The binder covers a mostly helical surface of a bacteriophage protein from Burkholderia, where aromatic and aliphatic side chains lie among charged ones, many of them acidic.

The target sequence: MLNPHVTERAAEFWSDRQQREYDDAAEAEEAAFLRASEEVEFDDVIEAIYDLPESFRNRVFTAYLDKSDRKHFVYLLELLFDDAFAAAAEGIAKRKGY

Our starting design, a three-helix minibinder of 71 residues: MTPLERRTYREILAAVRRVLSGEINPDEFIAEFGRIGRRFFRLNTSASSGRSIRILIRLFRAAAREAFAEQ

Modelled complex:
Amino acid sequence: MLNPHVTERAAEFWSDRQQREYDDAAEAEEAAFLRASEEVEFDDVIEAIYDLPESFRNRVFTAYLDKSDRKHFVYLLELLFDDAFAAAAEGIAKRKGY
Amino acid sequence: MTPLERRTYREILAAVRRVLSGEINPDEFIAEFGRIGRRFFRLNTSASSGRSIRILIRLFRAAAREAFAEQ
């Protein structure tokens, strides 16, 4: 399905070629990420943590200092690792031309 | 759970207990988790890098759950 915000009249002018090109590009990006994700080393993830926005790391430390909300601290740590992994994989895909 | 995963779980649990108790701060925890993760990556040859990271995160969640049950 095309972008749901596209009007019916605009959709009538959407070419099969344009849709095919869009789908092909999306498939290529997903394949590049999946390929790169298989090559991520754990040190890449740790290094990527320092490339994340400082405000995110500050949220983790603030949550830690607020000892009454230990679950929020752990949740933010999980999110930090997930985001760092994605950043590391994207970096590999860019460097290797995937 | 494999023997390697069980050992890795115990190491993560110890690190979580230390950060929750205040024995180490979050930067020290990240460094220790890095050490544990590098060892796991080196030894977990049956799984891809991405799979190994997902396993580590799953073990971290389980360890945190156990550590909270002690609170």

Every structure and every effect on binding here comes from computation, not measurement. Each step alters the current lead, the best binder so far.

Q: Binder F41, in helix 2, touches target E41 and F42, while S49, in helix 3, hydrogen-bonds to the target backbone at E38 and V40. Does F41W/S49F damage predicted binding?

A: It does, and we keep the starting design. No reliable pose emerges, so contacts cannot tell us why.

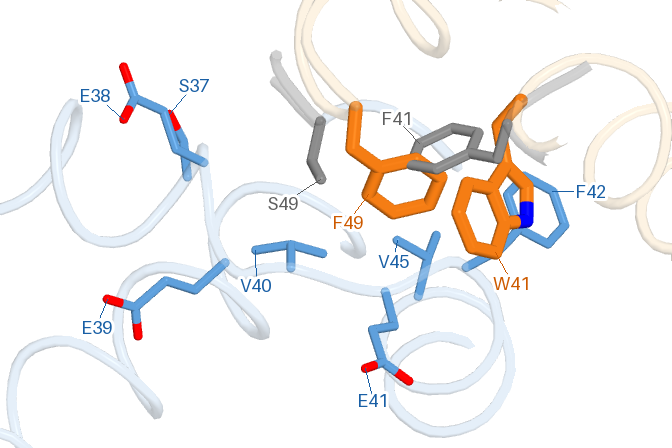
F41W/S49F near target E38, V40, E41 and F42, with old side chains gray, new ones orange and target residues blue. Here and below, any dashes link polar atoms that lie close in one sampled model; the text counts only contacts that most of the models share.

Q: Is F41Q alone, replacing that same ring against target E41 and F42, worth pursuing?

A: Yes, it is predicted to bind far better and becomes the current lead. Glutamine still touches target E41 and hydrogen-bonds to the backbone of F42, while binder G50 gains a backbone bond to target V40. This acidic stretch probably suits a neutral, polar partner better than a ring.

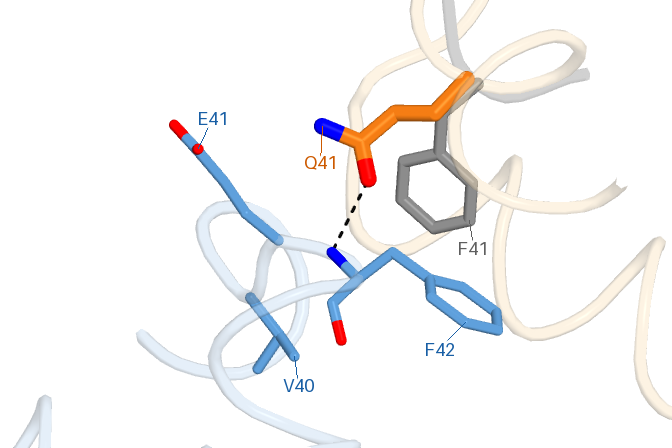
F41Q beside target V40, E41 and F42.

Q: Binder F33, in helix 2, meets target F42 and F81; F68, in helix 3, meets target R70, K71 and V74. Does F33L/F68Y hold on more tightly?

A: Seemingly not; its modelled grip loosens greatly. Leucine retains only target F81, and tyrosine leaves R70 while bonding to the backbone of K71 and Y75. A thinner aromatic cluster may be the cost, though either substitution could be responsible.

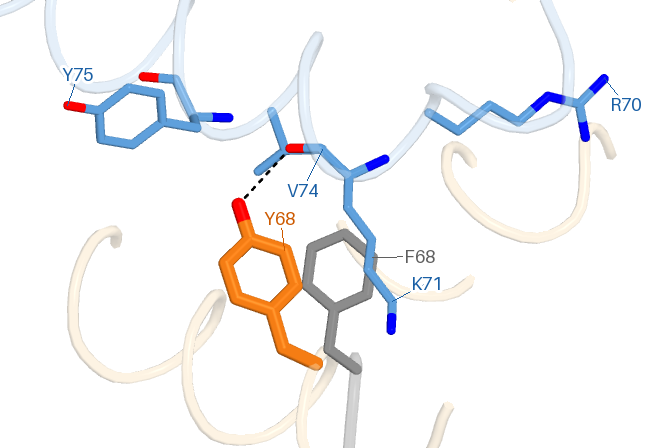
F68Y with target R70, K71, V74 and Y75.

Q: In helix 3, binder I53 nestles among target V40, E41, F42, V45 and F85. Is the binder improved by I53M?

A: It appears not; predicted binding worsens sharply. Methionine loses target V40 and E41, suggesting that a side chain branched near the backbone fits better than a long, flexible one.

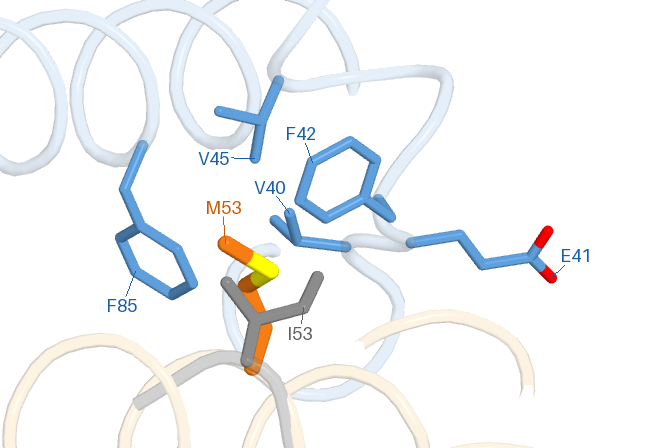
I53M among target V40, E41, F42, V45 and F85.

Q: Binder D27, in helix 2, rests against target F61. Does D27Q show enhanced affinity over the current lead?

A: No, computed affinity is comparable, and we keep aspartate. Glutamine touches the same ring, so the charge seems to matter little.

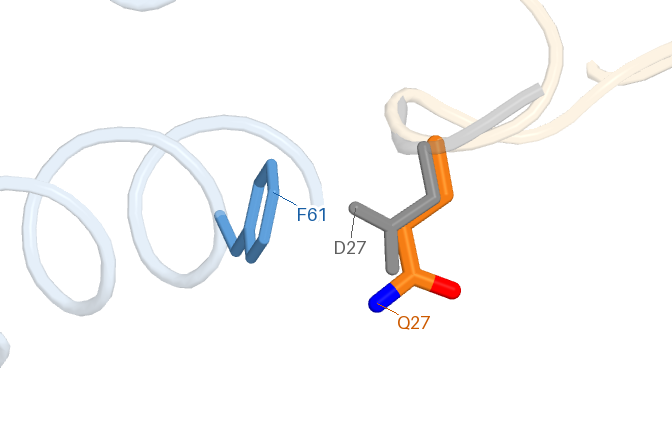
D27Q beside target F61.

Q: Binder G34, in helix 2, grazes target F42, and F60, in helix 3, spans target V74, L77, E78 and F81. Does G34W/F60I damage binding?

A: It does; predicted binding suffers badly. Tryptophan reaches target F42 and I46 and hydrogen-bonds to D43, but isoleucine keeps only F81. Losing the phenylalanine's reach may outweigh those gains, or the tryptophan may itself be too bulky.

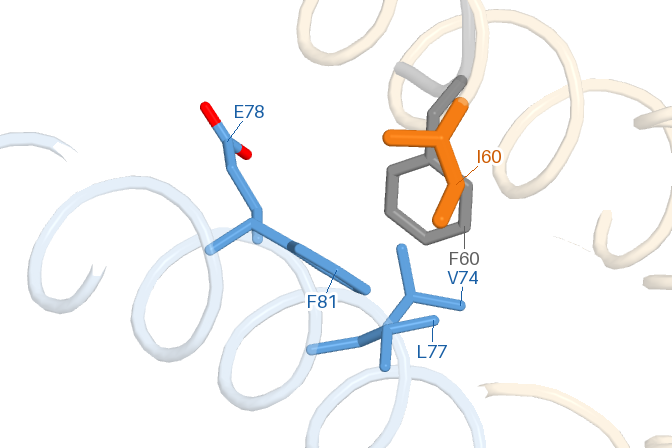
F60I with target V74, L77, E78 and F81.

Q: Return to binder I53, in its niche between target V40 and F85, and add I57, a turn along, which touches target F81. Is I53V/I57F worth pursuing?

A: Yes, it is expected to bind better and becomes the current lead. Valine keeps target E41, F42 and F85, while phenylalanine meets V45, F81 and F85. The smaller branched residue may make room for the ring, though we cannot credit either alone.

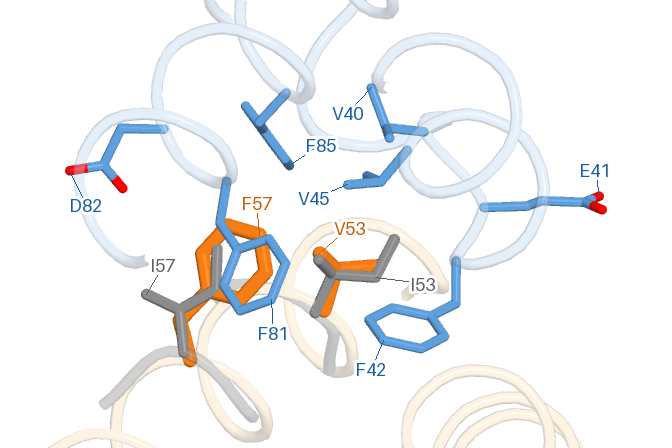
I53V/I57F among target E41, F42, V45, F81 and F85.

Q: Binder Q41 bonds to the target backbone at F42, and S49 does so at E38, E39 and V40. Does Q41K/S49Y hold on more tightly?

A: Seemingly not; the predicted grip is far looser. Lysine forms a salt bridge with target E41 and tyrosine leans on that residue, but those backbone bonds vanish. The charge pair probably cannot offset losing glutamine's bond, accommodating a ring, or both.

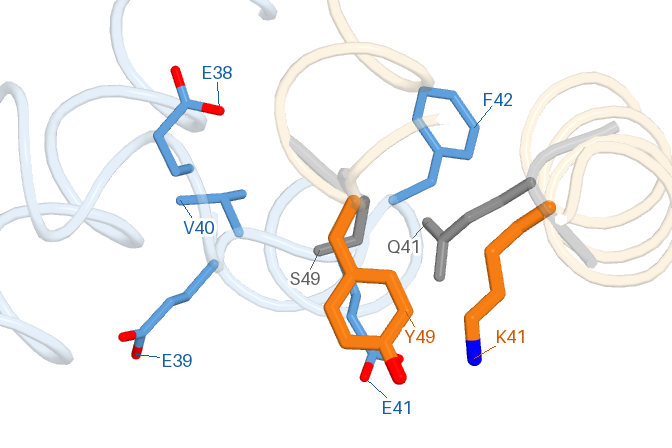
Q41K/S49Y along target E38 through F42.

Q: Binder I24, in a loop, bonds through its backbone to target Y64, and F60 still spans target V74, L77, E78 and F81. Is the binder improved by I24F/F60L?

A: It appears not; computed binding is much worse. The loop's bond survives, but binder V19 loses its own to target Y64, and leucine reaches only F81. As with isoleucine, we suspect the missing ring, although neither step isolates it.

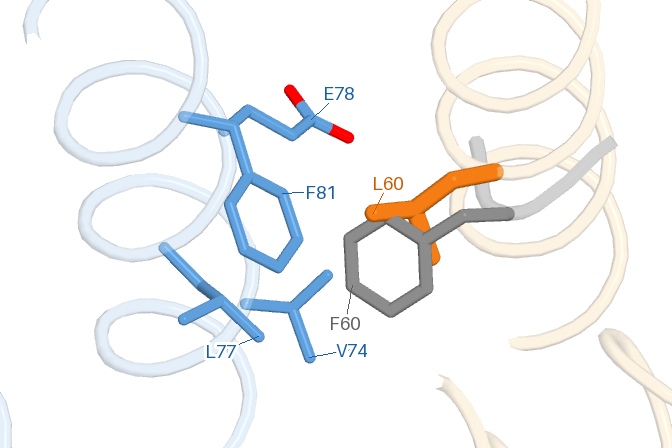
F60L with target V74, L77, E78 and F81.

Q: In helix 3, binder R61 lies against target E78, and F68 against target R70, K71 and V74. Does R61E/F68R enhance affinity?

A: No, predicted affinity is diminished. Glutamate sits close to target E78 and D82, while arginine keeps K71 and V74 but loses R70. Both substitutions bring like charges together, so repulsion is a plausible cause.

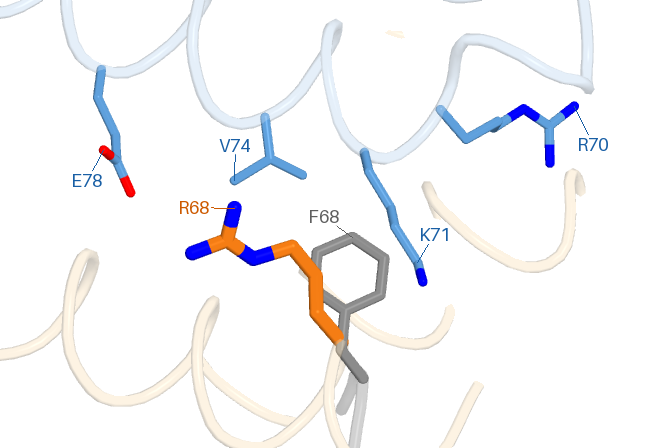
F68R near target R70, K71, V74 and E78.

Q: Binder F29, in helix 2, contacts target L77. Does F29L damage binding?

A: It does; modelled binding suffers. Leucine scarcely reaches target L77, so staying hydrophobic is apparently not enough when the side chain is shorter.

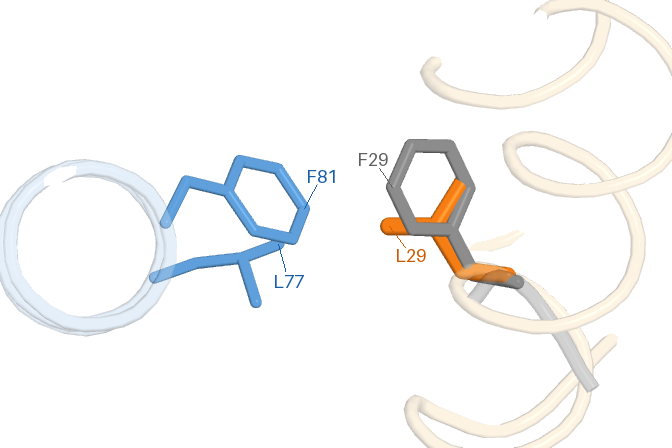
F29L beside target L77 and F81.

Q: Next door, binder I30 touches target I49. Is I30W worth pursuing?

A: No, it is predicted to bind worse. Tryptophan meets target I49, Y50, F61 and L80, but the binder shifts, and its V19 loses target Y64 and F73. The bulk seems to win local contact at the expense of the overall fit.

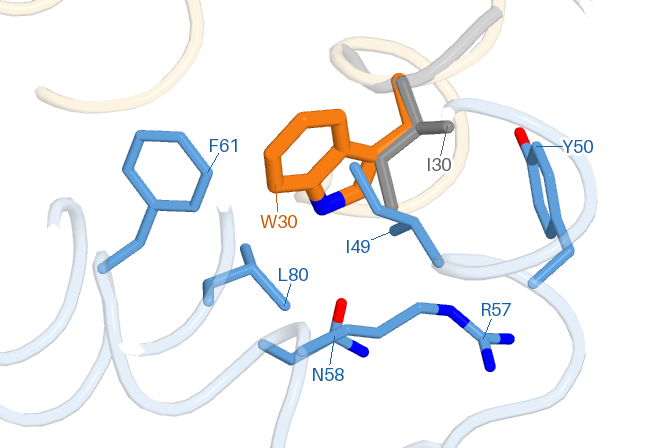
I30W near target I49, Y50, F61 and L80, with the old binder superimposed on the new pose.

Q: Binder L20, in helix 1, touches target R70 and bonds to it through the backbone. Does L20Y hold on more tightly?

A: Seemingly not; its computed grip loosens. Tyrosine keeps those interactions and adds target V74, which binder F60 and F68 both lose. Perhaps the larger residue crowds them out.

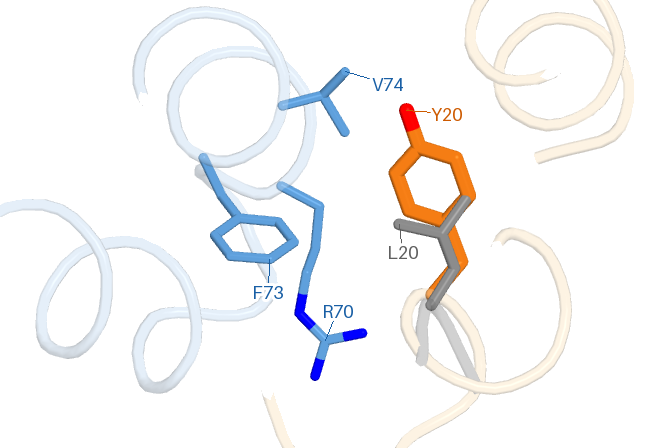
L20Y with target R70, F73 and V74.

Q: Binder G37, in helix 2, only brushes target F42. Is the binder improved by G37P?

A: It appears not; predicted binding falls steeply. Proline does settle against target F42, but binder V19 loses its bond to target Y64, and L20 its packing against target R70. Proline lacks the amide hydrogen a helix relies on and may distort this one.

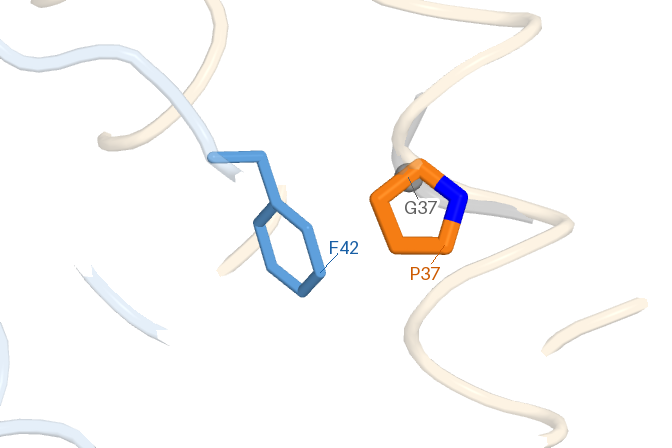
G37P beside target F42.

Q: Binder P26, early in helix 2, sits among target F61, Y64 and F73. Does P26I enhance affinity over the current lead?

A: No, expected affinity is greatly diminished. Isoleucine retains only target F61, and binder L20 loses its hold on target R70. Proline is comfortable at the start of a helix, and its compact ring probably suits this aromatic patch.

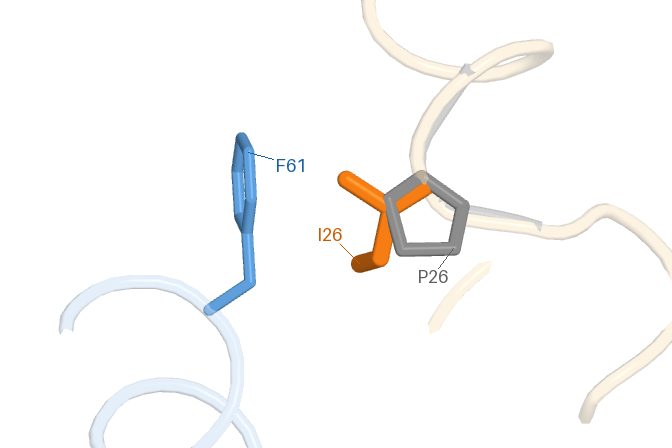
P26I beside target F61, with the old binder superimposed on the new pose.

Q: Consider binder R61 again, lying against target E78. Does R61L damage binding?

A: It does; predicted binding weakens. Leucine still touches target E78, while binder V19 and P26 lose target F73. Together with the glutamate variant, this suggests that positive charge is useful beside this acidic patch.

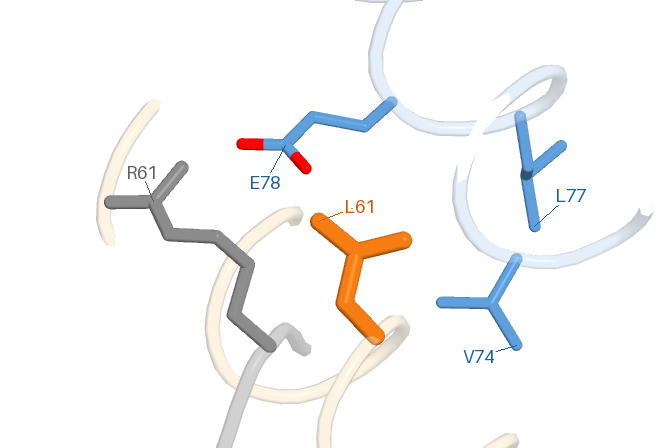
R61L near target V74, L77 and E78.

Q: In helix 3, binder L56 contacts target F42, and F68 contacts target R70, K71 and V74. Is L56G/F68L worth pursuing?

A: Yes, it is predicted to bind better and becomes the current lead. Glycine hardly reaches target F42, while leucine keeps the ring's partners. Binder F29 gains target F81, and binder A64 picks up target V74 as F60 loses it. Smaller side chains may let the helix settle differently, but the contacts do not clearly explain the gain or assign the credit.

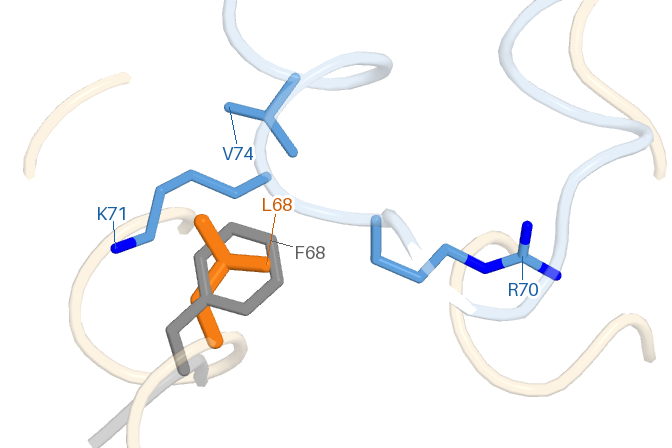
F68L with target R70, K71 and V74.

Q: Binder S49 touches target E41 and bonds to the backbone of E38, E39 and V40. Does S49N hold on more tightly?

A: Seemingly not; its modelled grip stays similar, and we keep serine. Asparagine trades the backbone bonds for a hydrogen bond to target E41, which may compensate.

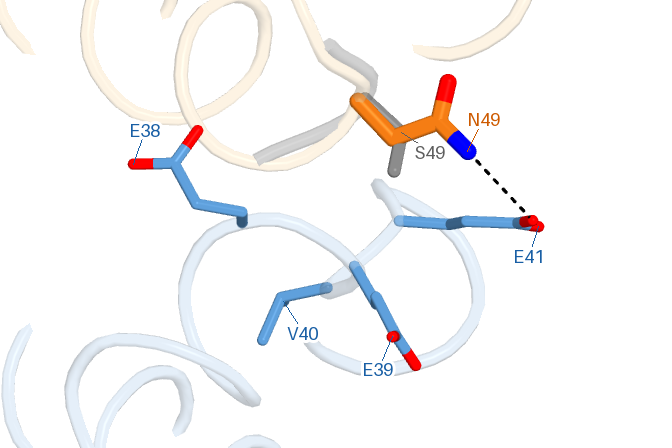
S49N along target E38, E39, V40 and E41.

The best design overall carries F41Q/I53V/L56G/I57F/F68L. Its interface is confidently modelled, and it is predicted to bind far better than the start.

Its sequence: MTPLERRTYREILAAVRRVLSGEINPDEFIAEFGRIGRRFQRLNTSASSGRSVRIGFRLFRAAAREALAEQ

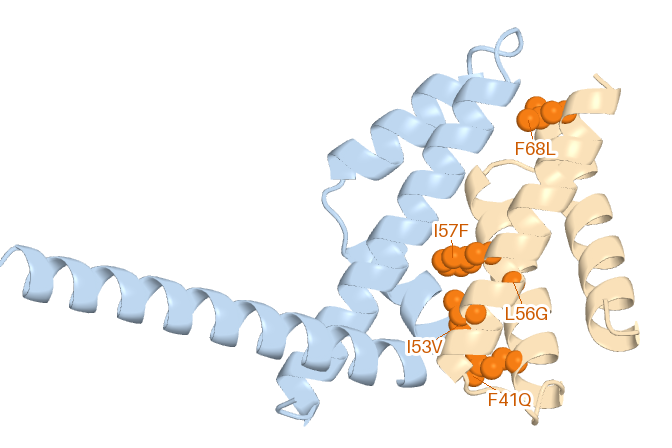
The whole final complex, with the target pale blue, the binder pale orange and side chains that differ from the start as orange spheres.

So what does this target want? Along its acidic stretch from E38 to D43, the predictions favor neutral hydrogen-bonding partners: glutamine at binder position 41, the clearest single gain, and serine or asparagine at 49. Across the hydrophobic surface around target F42, L77, F81 and F85, they favor phenylalanine at binder 29 and, judging from paired substitutions, at 33, 57 and 60, with a compact branched residue at 53.

They also favor binder P26 against the target's aromatic patch, R61 beside target E78, and aliphatic side chains at binder 20 and 30, while leucine at 68 does well together with glycine at 56. They argue against large rings at 20, 30, 41 and probably 49, methionine at 53, proline at 37, and like charges facing across the interface. An extra local contact can cost more than it brings when it disturbs the fit elsewhere.